Client: The target is a DUF1902 domain-containing protein from Promicromonospora: MTTYAVIAYQSEQRWTLHAVGVPGAIARAALLDDAESALRELLSRLTAEDADTIAIDLAPMPGPWGFD

The starting antibody Fv is: VH: QVQLVQSGAEVKKPGASVKVSCKASGYTFLYYFIHWVRQAPGQGLEWMGYIYMEIDLINYHQNFKDRVTMTRDTSISTAYMELSRLRSDDTAVYYCARSEVGTYSSPELDPWGQGTTVTVSS VL: DIVMSQSPSSLSASVGDRVTITCKSSQSLYYSRYKRNALAWYQQKPGKSPKLLIYWASTRASGVPDRFSGSGSGTDFTLTISSLQPEDFATYYCQQSRSPITFGQGTKLEIK

Folding the sequences together gives this model.
């Protein structure tokens, strides 16, 4: 199982998620859970890992675009 | 060792701009945030914003949004903060500080640069 | 912005004393996703940059002596120095990172 640190922020009512250190690993969706699922699928393609073995560690971010 | 080394002291007149540099060493510059925090003489700490290095992600505190620009040059592992239209109450020590992405290590500001004194006087 | 209020603003104490500093936030700092509070404590000596002591309200940063401890949850937080040493004279700041970062106004700790 590979765990990816992920930056999440919201702009114009959409979530953007970026996996640290993986070029092109950016996913966007209106709902955070949907963005997370899209990122997992993208990471699976980019790294050739099974999506079931990918863990996402969403970073707490200071600022108005944080989440909980 | 992880280090942040800032540019030297600046003396400016009201209306000018100042650009402070923060050179990072001892870690992978791209994968961390750099925050800018200032401290007026005898006062507390005031957060100005952050910049993340790997992608174009910047967040300014509303009080500085109109006057601050945060940039980086990844080829020399250096972050910059520029504050324009300076006023006397911008006199302060300006710090850069690093934060991590993720929950397994320190998610707060560590380490800090040594600080850059900016004096704005007529 | 979340307002961070520290108490006391200053205090005098002797080497060996137990010192308690409190910090109150205007809103809860609890992150339900992480089951932790976004609260940190910093030490700043005159002419020096701040140094991280405590994060997640109660976790000591690397290299911080065991005499420093943090506690609290939600809106009420405490930094304790169990046996004050000469090198502990400094100003202490709490900080929230649940929203745009704000700091408490500081607590200046002086030797008696």
């Amino acid at each position: 199982m590979t765990t990816y640190a992920v930056i999440a922020y919201q702009s114009e009512q959409r979530w953007t998620l970026h996996a640290v250190g993986v070029p092109g690993a950016i996913a966007r969706a209106a709902l955070l859970d949907d963005a997370e699922s899209a990122l997992r699928e993208l990471l699976s393609r980019l790294t050739a890992e099974d999506a079931d073995t990918i863990a996402i560690d969403l970073a707490p971010m200071p600022g108005p675009w944080g989440f909980d | 060792q992880v280090q942040l080394v800032q540019s030297g002291a600046e003396v400016k007149k009201p209306g000018a701009s100042v650009k402070v540099s923060c050179k990072a060493s001892g870690y992978t510059f791209l994968y961390y945030f750099i925050h800018w925090v200032r401290q007026a003489p005898g006062q507390g700490l005031e957060w100005m914003g952050y910049i993340y290095m790997e992608i174009d992600l910047i967040n300014y505190h509303q009080n500085f949004k109109d006057r601050v620009t945060m940039t980086r040059d990844t080829s020399i592992s250096t972050a910059y903060m520029e504050l324009s239209r300076l006023r006397s109450d911008d006199t302060a020590v300006y710090y850069c500080a690093r934060s991590e992405v993720g929950t397994y290590s320190s998610p707060e500001l560590d380490p800090w640069g040594q600080g850059t004194t900016v004096t704005v006087s007529s | 912005d979340i307002v961070m209020s520290q108490s006391p603003s200053s205090l005098s104490a002797s080497v060996g004393d137990r010192v308690t500093i409190t910090c109150k936030s205007s809103q809860s700092l609890y992150y339900s996703r992480y089951k932790r509070n976004a609260l940190a404590w910093y030490q700043q000596k005159p002419g020096k940059s701040p140094k991280l002591l405590i994060y997640w309200a109660s976790t000591r940063a690397s290299g911080v002596p065991d005499r420093f401890s943090g506690s609290g949850s939600g809106t009420d937080f405490t930094l304790t120095i169990s046996s004050l040493q000469p090198e502990d004279f400094a100003t202490y700041y709490c900080q929230q990172s649940r929203s745009p970062i704000t700091f408490g106004q500081g607590t200046k700790l002086e030797i008696k």

Consultant: Every structure and effect on binding here comes from computation, not experiment.

Client: Numbering each chain sequentially, heavy-chain Glu54 in CDR-H2 hydrogen-bonds to target His18 and the Gly21 backbone. Does p.Glu54Lys make a better or worse binder?

Consultant: A far worse one, as predicted. No reliable pose emerges, but lysine presumably cannot replace glutamate as a hydrogen-bond acceptor.

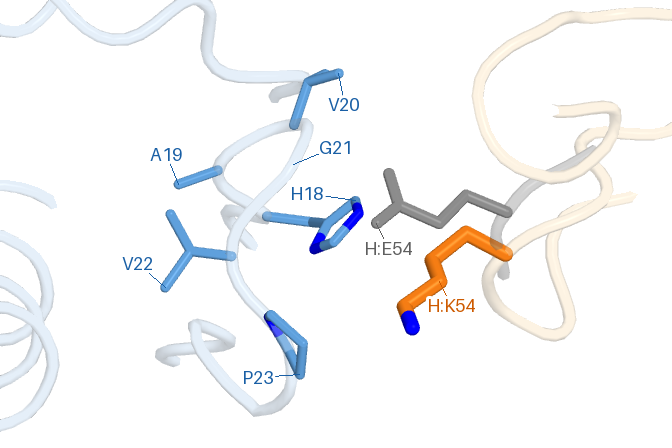
Heavy-chain p.Glu54Lys, old side chain gray and new orange, with target residues including His18 and Gly21 in blue. Only one of the repeated predictions is pictured each time, with dashes for its possible hydrogen bonds; some don't hold up in repeat predictions, and the text doesn't count them.

Client: Heavy-chain Thr103 in CDR-H3 hydrogen-bonds to target Asp57 through backbone and side chain. How would affinity compare with p.Thr103Ser?

Consultant: Predicted affinity is higher, so this becomes the reference, the design that subsequent mutants build on. Serine keeps both bonds, so the contacts leave the gain unexplained.

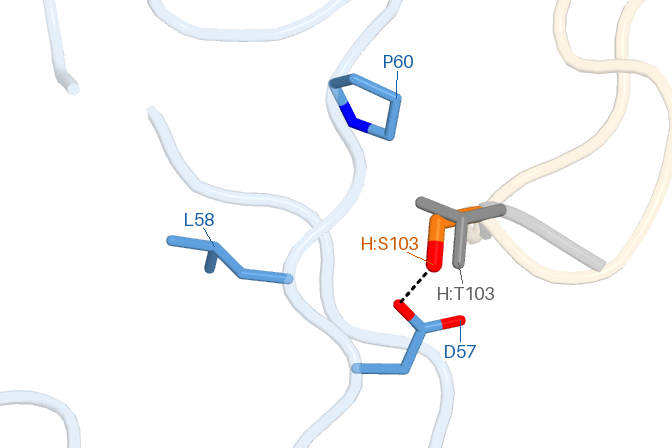
Heavy-chain p.Thr103Ser with target Asp57, Leu58 and Pro60.

Client: Light-chain Ser97 in CDR-L3 grazes target Met61. How do you rate p.Ser97Tyr?

Consultant: Harmful, the predictions suggest. Tyrosine only brushes target Pro62, perhaps adding bulk without useful packing.

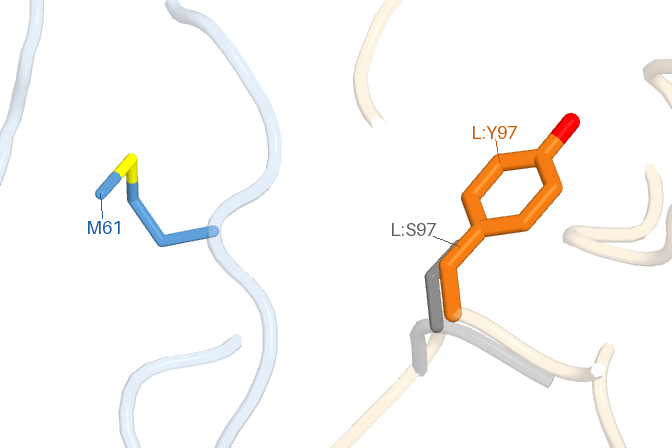
Light-chain p.Ser97Tyr with target Met61.

Client: Light-chain Trp56 in CDR-L2 rests on target Pro60, while light-chain Pro100 in CDR-L3 currently lacks a stable contact. Up, down or flat for p.Trp56Ser/p.Pro100Ile?

Consultant: Predicted binding goes down. Serine loses the contact, while isoleucine meets target Gly63 and Pro64. Losing aromatic packing may be the cost, but neither replacement is isolated.

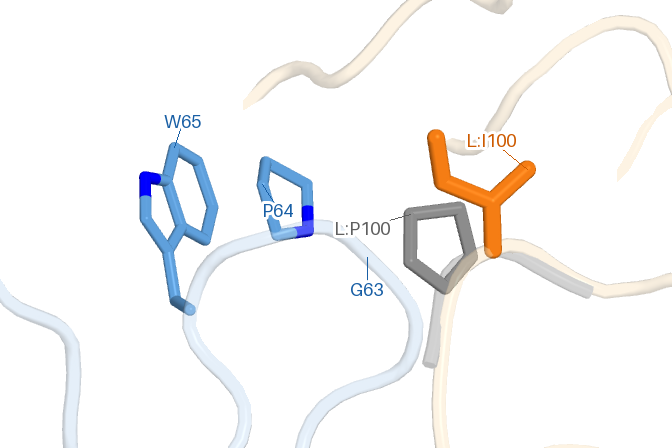
Light-chain p.Pro100Ile with target Gly63, Pro64 and Trp65.

Client: At that same light-chain proline, does p.Pro100Glu alone make a better or worse binder?

Consultant: Neither; predicted binding stays comparable, and the reference keeps proline. Glutamate lies against target Gly63, apparently without a partner for its charge.

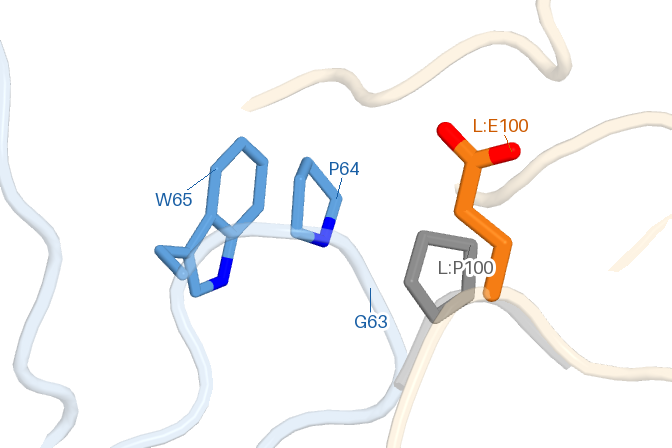
Light-chain p.Pro100Glu with target Gly63, Pro64 and Trp65.

Client: Light-chain Arg33 in CDR-L1 forms a salt bridge with target Glu36 and leans on Phe67. Imagine a mutant differing only by p.Arg33Phe. How does it compare?

Consultant: Its computed affinity is far lower. Phenylalanine contacts target Leu58 and Phe67, its backbone bonds to Asp68, and light-chain Tyr34 gains contact with target Ala59. However, the salt bridge disappears, and heavy-chain Val101 loses target Ala5. Extra packing seemingly cannot replace a positive charge near the target's acidic residues.

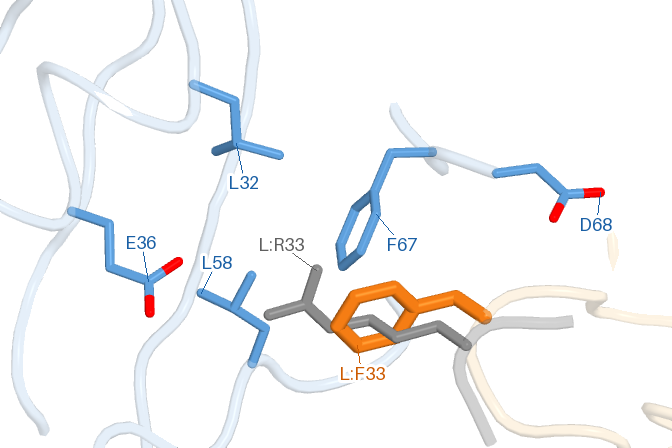
Light-chain p.Arg33Phe with target Glu36, Leu58, Phe67 and Asp68.

Client: Heavy-chain Gly102 in CDR-H3 skims target Ala5, Asp57, Ala59 and Pro60. Your rating of p.Gly102Ser?

Consultant: Beneficial in the predictions, and it joins the reference. Serine only skims the last three, so contacts offer no clear explanation. Being less flexible than glycine, it might steady the loop.

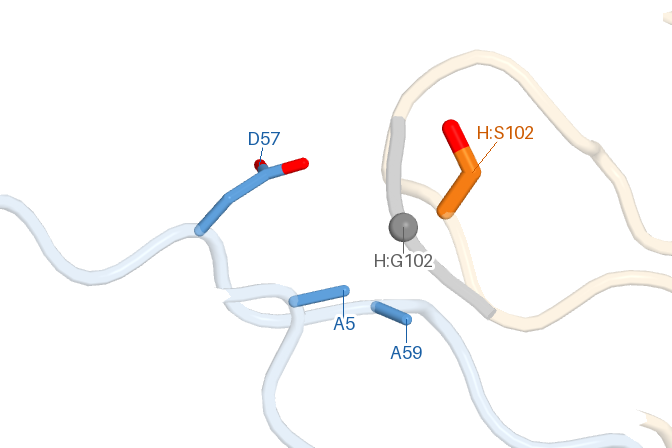
Heavy-chain p.Gly102Ser with target Ala5, Asp57 and Ala59.

Client: Heavy-chain Met53 in CDR-H2 has no persistent target contact, and heavy-chain Pro107 in CDR-H3 sits against target Pro60 and Pro62. Up, down or flat for p.Met53Pro/p.Pro107Phe?

Consultant: Up, by prediction, and both carry forward. The new proline stays out of steady contact, while phenylalanine covers target Met61 and Pro62. Light-chain Arg98 gains a backbone bond with target Gly63, and light-chain Pro100 reaches target Trp65, though heavy-chain His35 and Tyr50 lose target Pro62. An aromatic ring plausibly suits this nonpolar stretch, but the credit belongs to the pair.

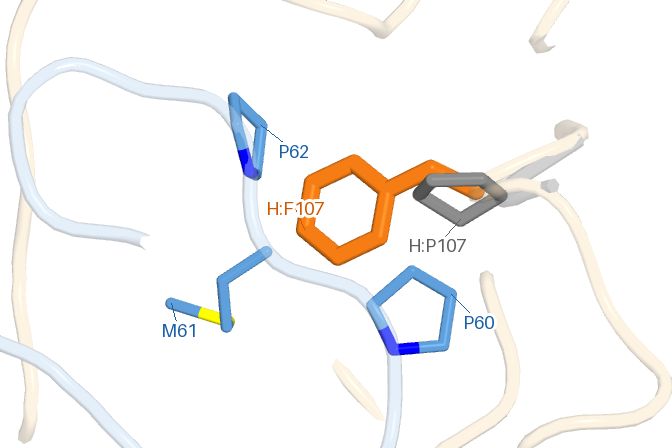
Heavy-chain p.Pro107Phe with target Pro60, Met61 and Pro62.

Client: Heavy-chain Asn59 in CDR-H2 touches target Trp65. Is the binder better or worse with p.Asn59Trp?

Consultant: Worse, as modelled. Tryptophan touches the same residue and gains no other, so its size may simply be awkward here.

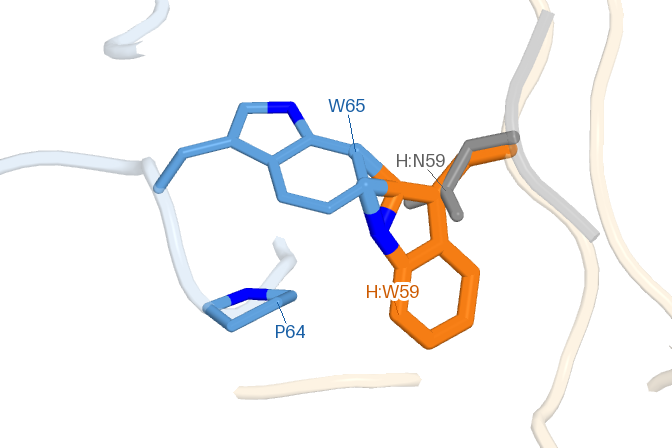
Heavy-chain p.Asn59Trp with target Pro64 and Trp65.

Client: In CDR-L3, light-chain Arg98 hydrogen-bonds to the backbones of target Gly63 and Asp68, also lying against the latter. Light-chain Ser99 grazes target Pro62 and Gly63. How would p.Arg98Asp/p.Ser99Thr compare?

Consultant: Expected affinity is far below the reference. Threonine meets target Pro62 and bonds to the Gly63 backbone, but aspartate merely brushes Phe67, and packing elsewhere on target Met61 and Trp65 is lost. Repulsion from target Asp68 could contribute, though the two effects cannot be separated.

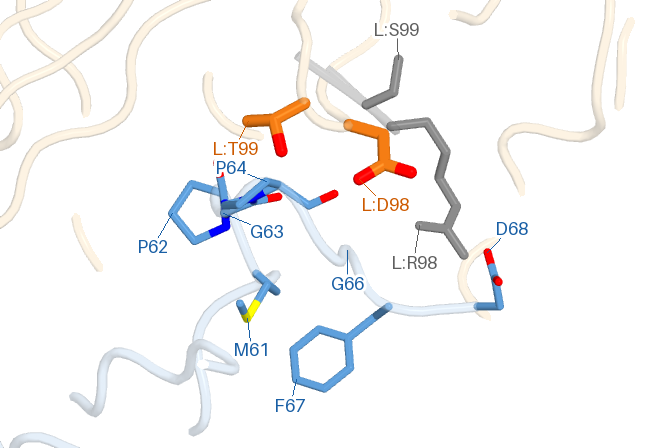
Light-chain p.Arg98Asp/p.Ser99Thr with target Pro62, Gly63, Phe67 and Asp68.

Client: Heavy-chain Tyr31 in CDR-H1 covers target Val20 and Gly21, and light-chain Arg33 now contacts just target Phe67. Rate heavy-chain p.Tyr31Lys/light-chain p.Arg33Phe.

Consultant: Very harmful, according to the predictions. Lysine retains only target Val20, and phenylalanine keeps Phe67. The light-chain replacement was already costly alone, so lysine's share is unclear.

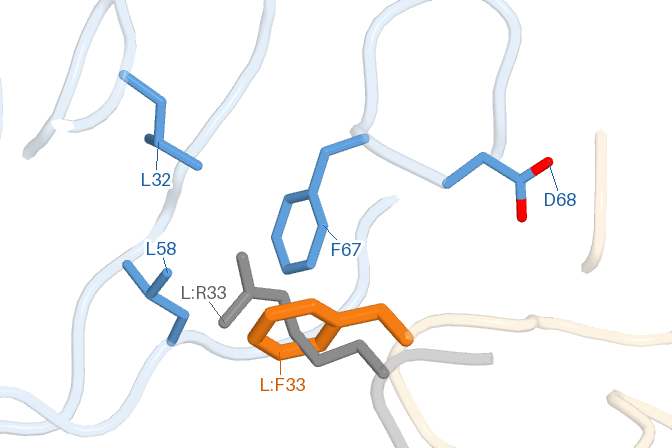
Light-chain p.Arg33Phe with target Leu58, Phe67 and Asp68.

Client: Heavy-chain Val101 in CDR-H3 nestles against target strand residues Ile7 and Val20, while light-chain Arg98 holds target Gly63 and Asp68. Up, down or flat for heavy-chain p.Val101Leu/light-chain p.Arg98Lys?

Consultant: Sharply down in predicted binding, with no dependable pose to interpret. Leucine's different shape or lysine's more limited hydrogen bonding could matter, conservative as both look.

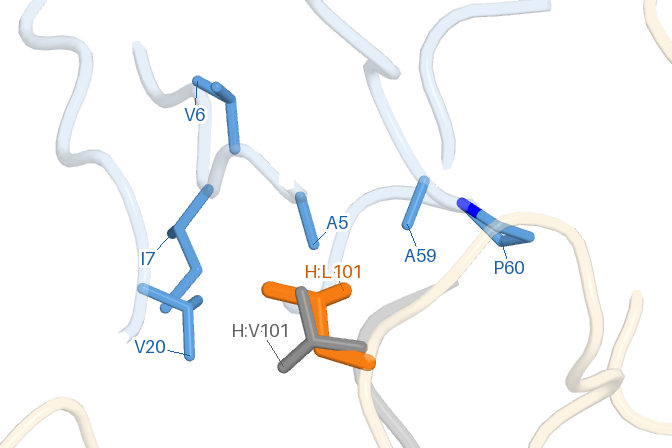
Heavy-chain p.Val101Leu with target Ile7, Val20 and Ala59.

Client: Light-chain Tyr31 in CDR-L1 rests on target Pro60 and hydrogen-bonds to the Met61 backbone. Better or worse with p.Tyr31Glu?

Consultant: A far worse binder is predicted. Glutamate hardly reaches target Pro60 and Asp68, and light-chain Trp56 also loses target Pro60. The likely trouble is trading a ring that fits proline for a negative charge near an aspartate.

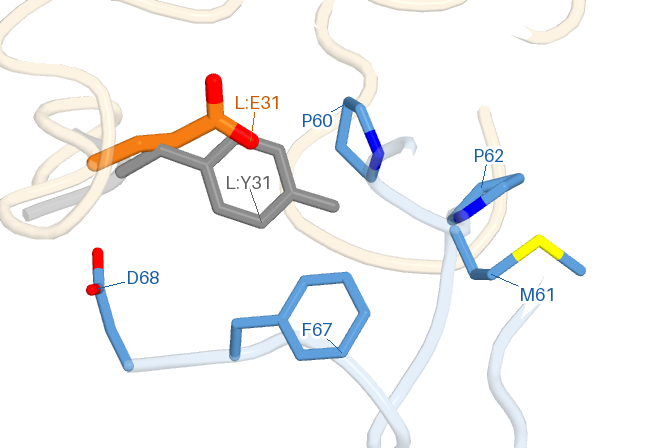
Light-chain p.Tyr31Glu with target Pro60, Met61 and Asp68.

Client: Heavy-chain Val101 contacts target Ile7 and Val20, and light-chain Pro100 now contacts target Pro64 and Trp65. Imagine heavy-chain p.Val101Ile/light-chain p.Pro100Phe. How does affinity compare?

Consultant: Modelled affinity is much lower. Isoleucine keeps valine's partners, while phenylalanine lies along target Pro62, Gly63 and Pro64. Hydrogen bonds to the target's Met61 and Gly63 backbones vanish, as does packing on Trp65. Added bulk at either position may displace that target loop.

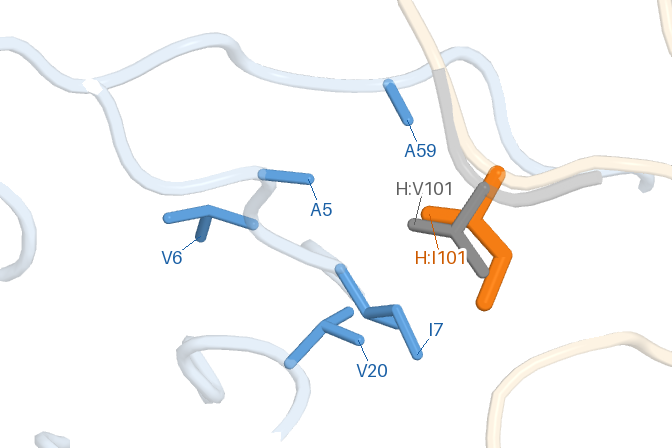
Heavy-chain p.Val101Ile with target Ile7 and Val20.

Client: Light-chain Tyr34 in CDR-L1 hydrogen-bonds to the target's Leu58 backbone and presses against Pro60 and Phe67. How do you rate p.Tyr34Val?

Consultant: Strongly harmful to predicted binding. Valine makes no lasting contact, probably because it lacks both the ring's reach and the hydroxyl.

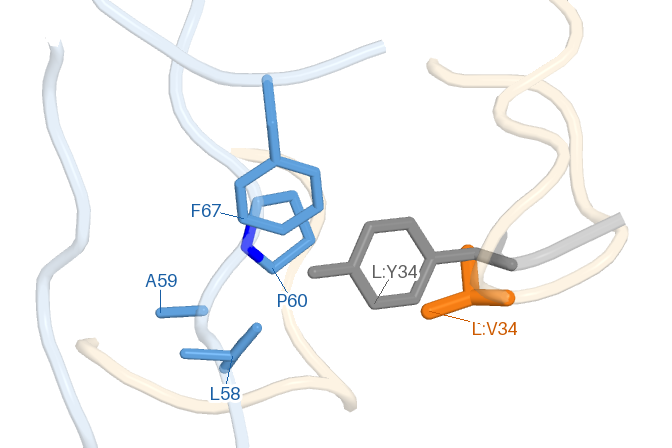
Light-chain p.Tyr34Val with target Leu58, Pro60 and Phe67.

Client: Which design ranks best overall?

Consultant: The one carrying heavy-chain p.Met53Pro/p.Gly102Ser/p.Thr103Ser/p.Pro107Phe, predicted to bind far better than the start: VH: QVQLVQSGAEVKKPGASVKVSCKASGYTFLYYFIHWVRQAPGQGLEWMGYIYPEIDLINYHQNFKDRVTMTRDTSISTAYMELSRLRSDDTAVYYCARSEVSSYSSFELDPWGQGTTVTVSS VL: DIVMSQSPSSLSASVGDRVTITCKSSQSLYYSRYKRNALAWYQQKPGKSPKLLIYWASTRASGVPDRFSGSGSGTDFTLTISSLQPEDFATYYCQQSRSPITFGQGTKLEIK

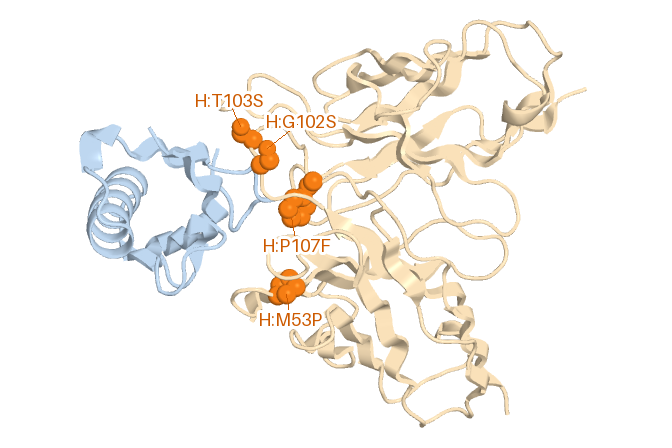
The final complex, target pale blue and binder pale orange, with side chains that differ from the start as orange spheres.

Client: What does this target want from a binder?

Consultant: The predictions favor aromatic rings around its proline-rich loop. Light-chain Tyr31 and Tyr34 have the clearest support, each combining packing on target Pro60 with a hydrogen bond to the target backbone. Light-chain Trp56 and heavy-chain Phe107 fit that pattern, though their evidence comes from paired replacements, the latter with heavy-chain Pro53.

Among polar residues, they favor heavy-chain Glu54 facing target His18, and light-chain Arg33 and Arg98 near target Glu36, Phe67 and Asp68. In heavy-chain CDR-H3, they prefer serines at 102 and 103 beside target Asp57, and a compact valine at 101 against target Ile7 and Val20, although that valine is never replaced alone.

They disfavor reversing or removing those charges, stripping the light-chain rings, and putting large aromatics at light-chain 97 or heavy-chain 59. New contacts alone do not ensure better predicted binding.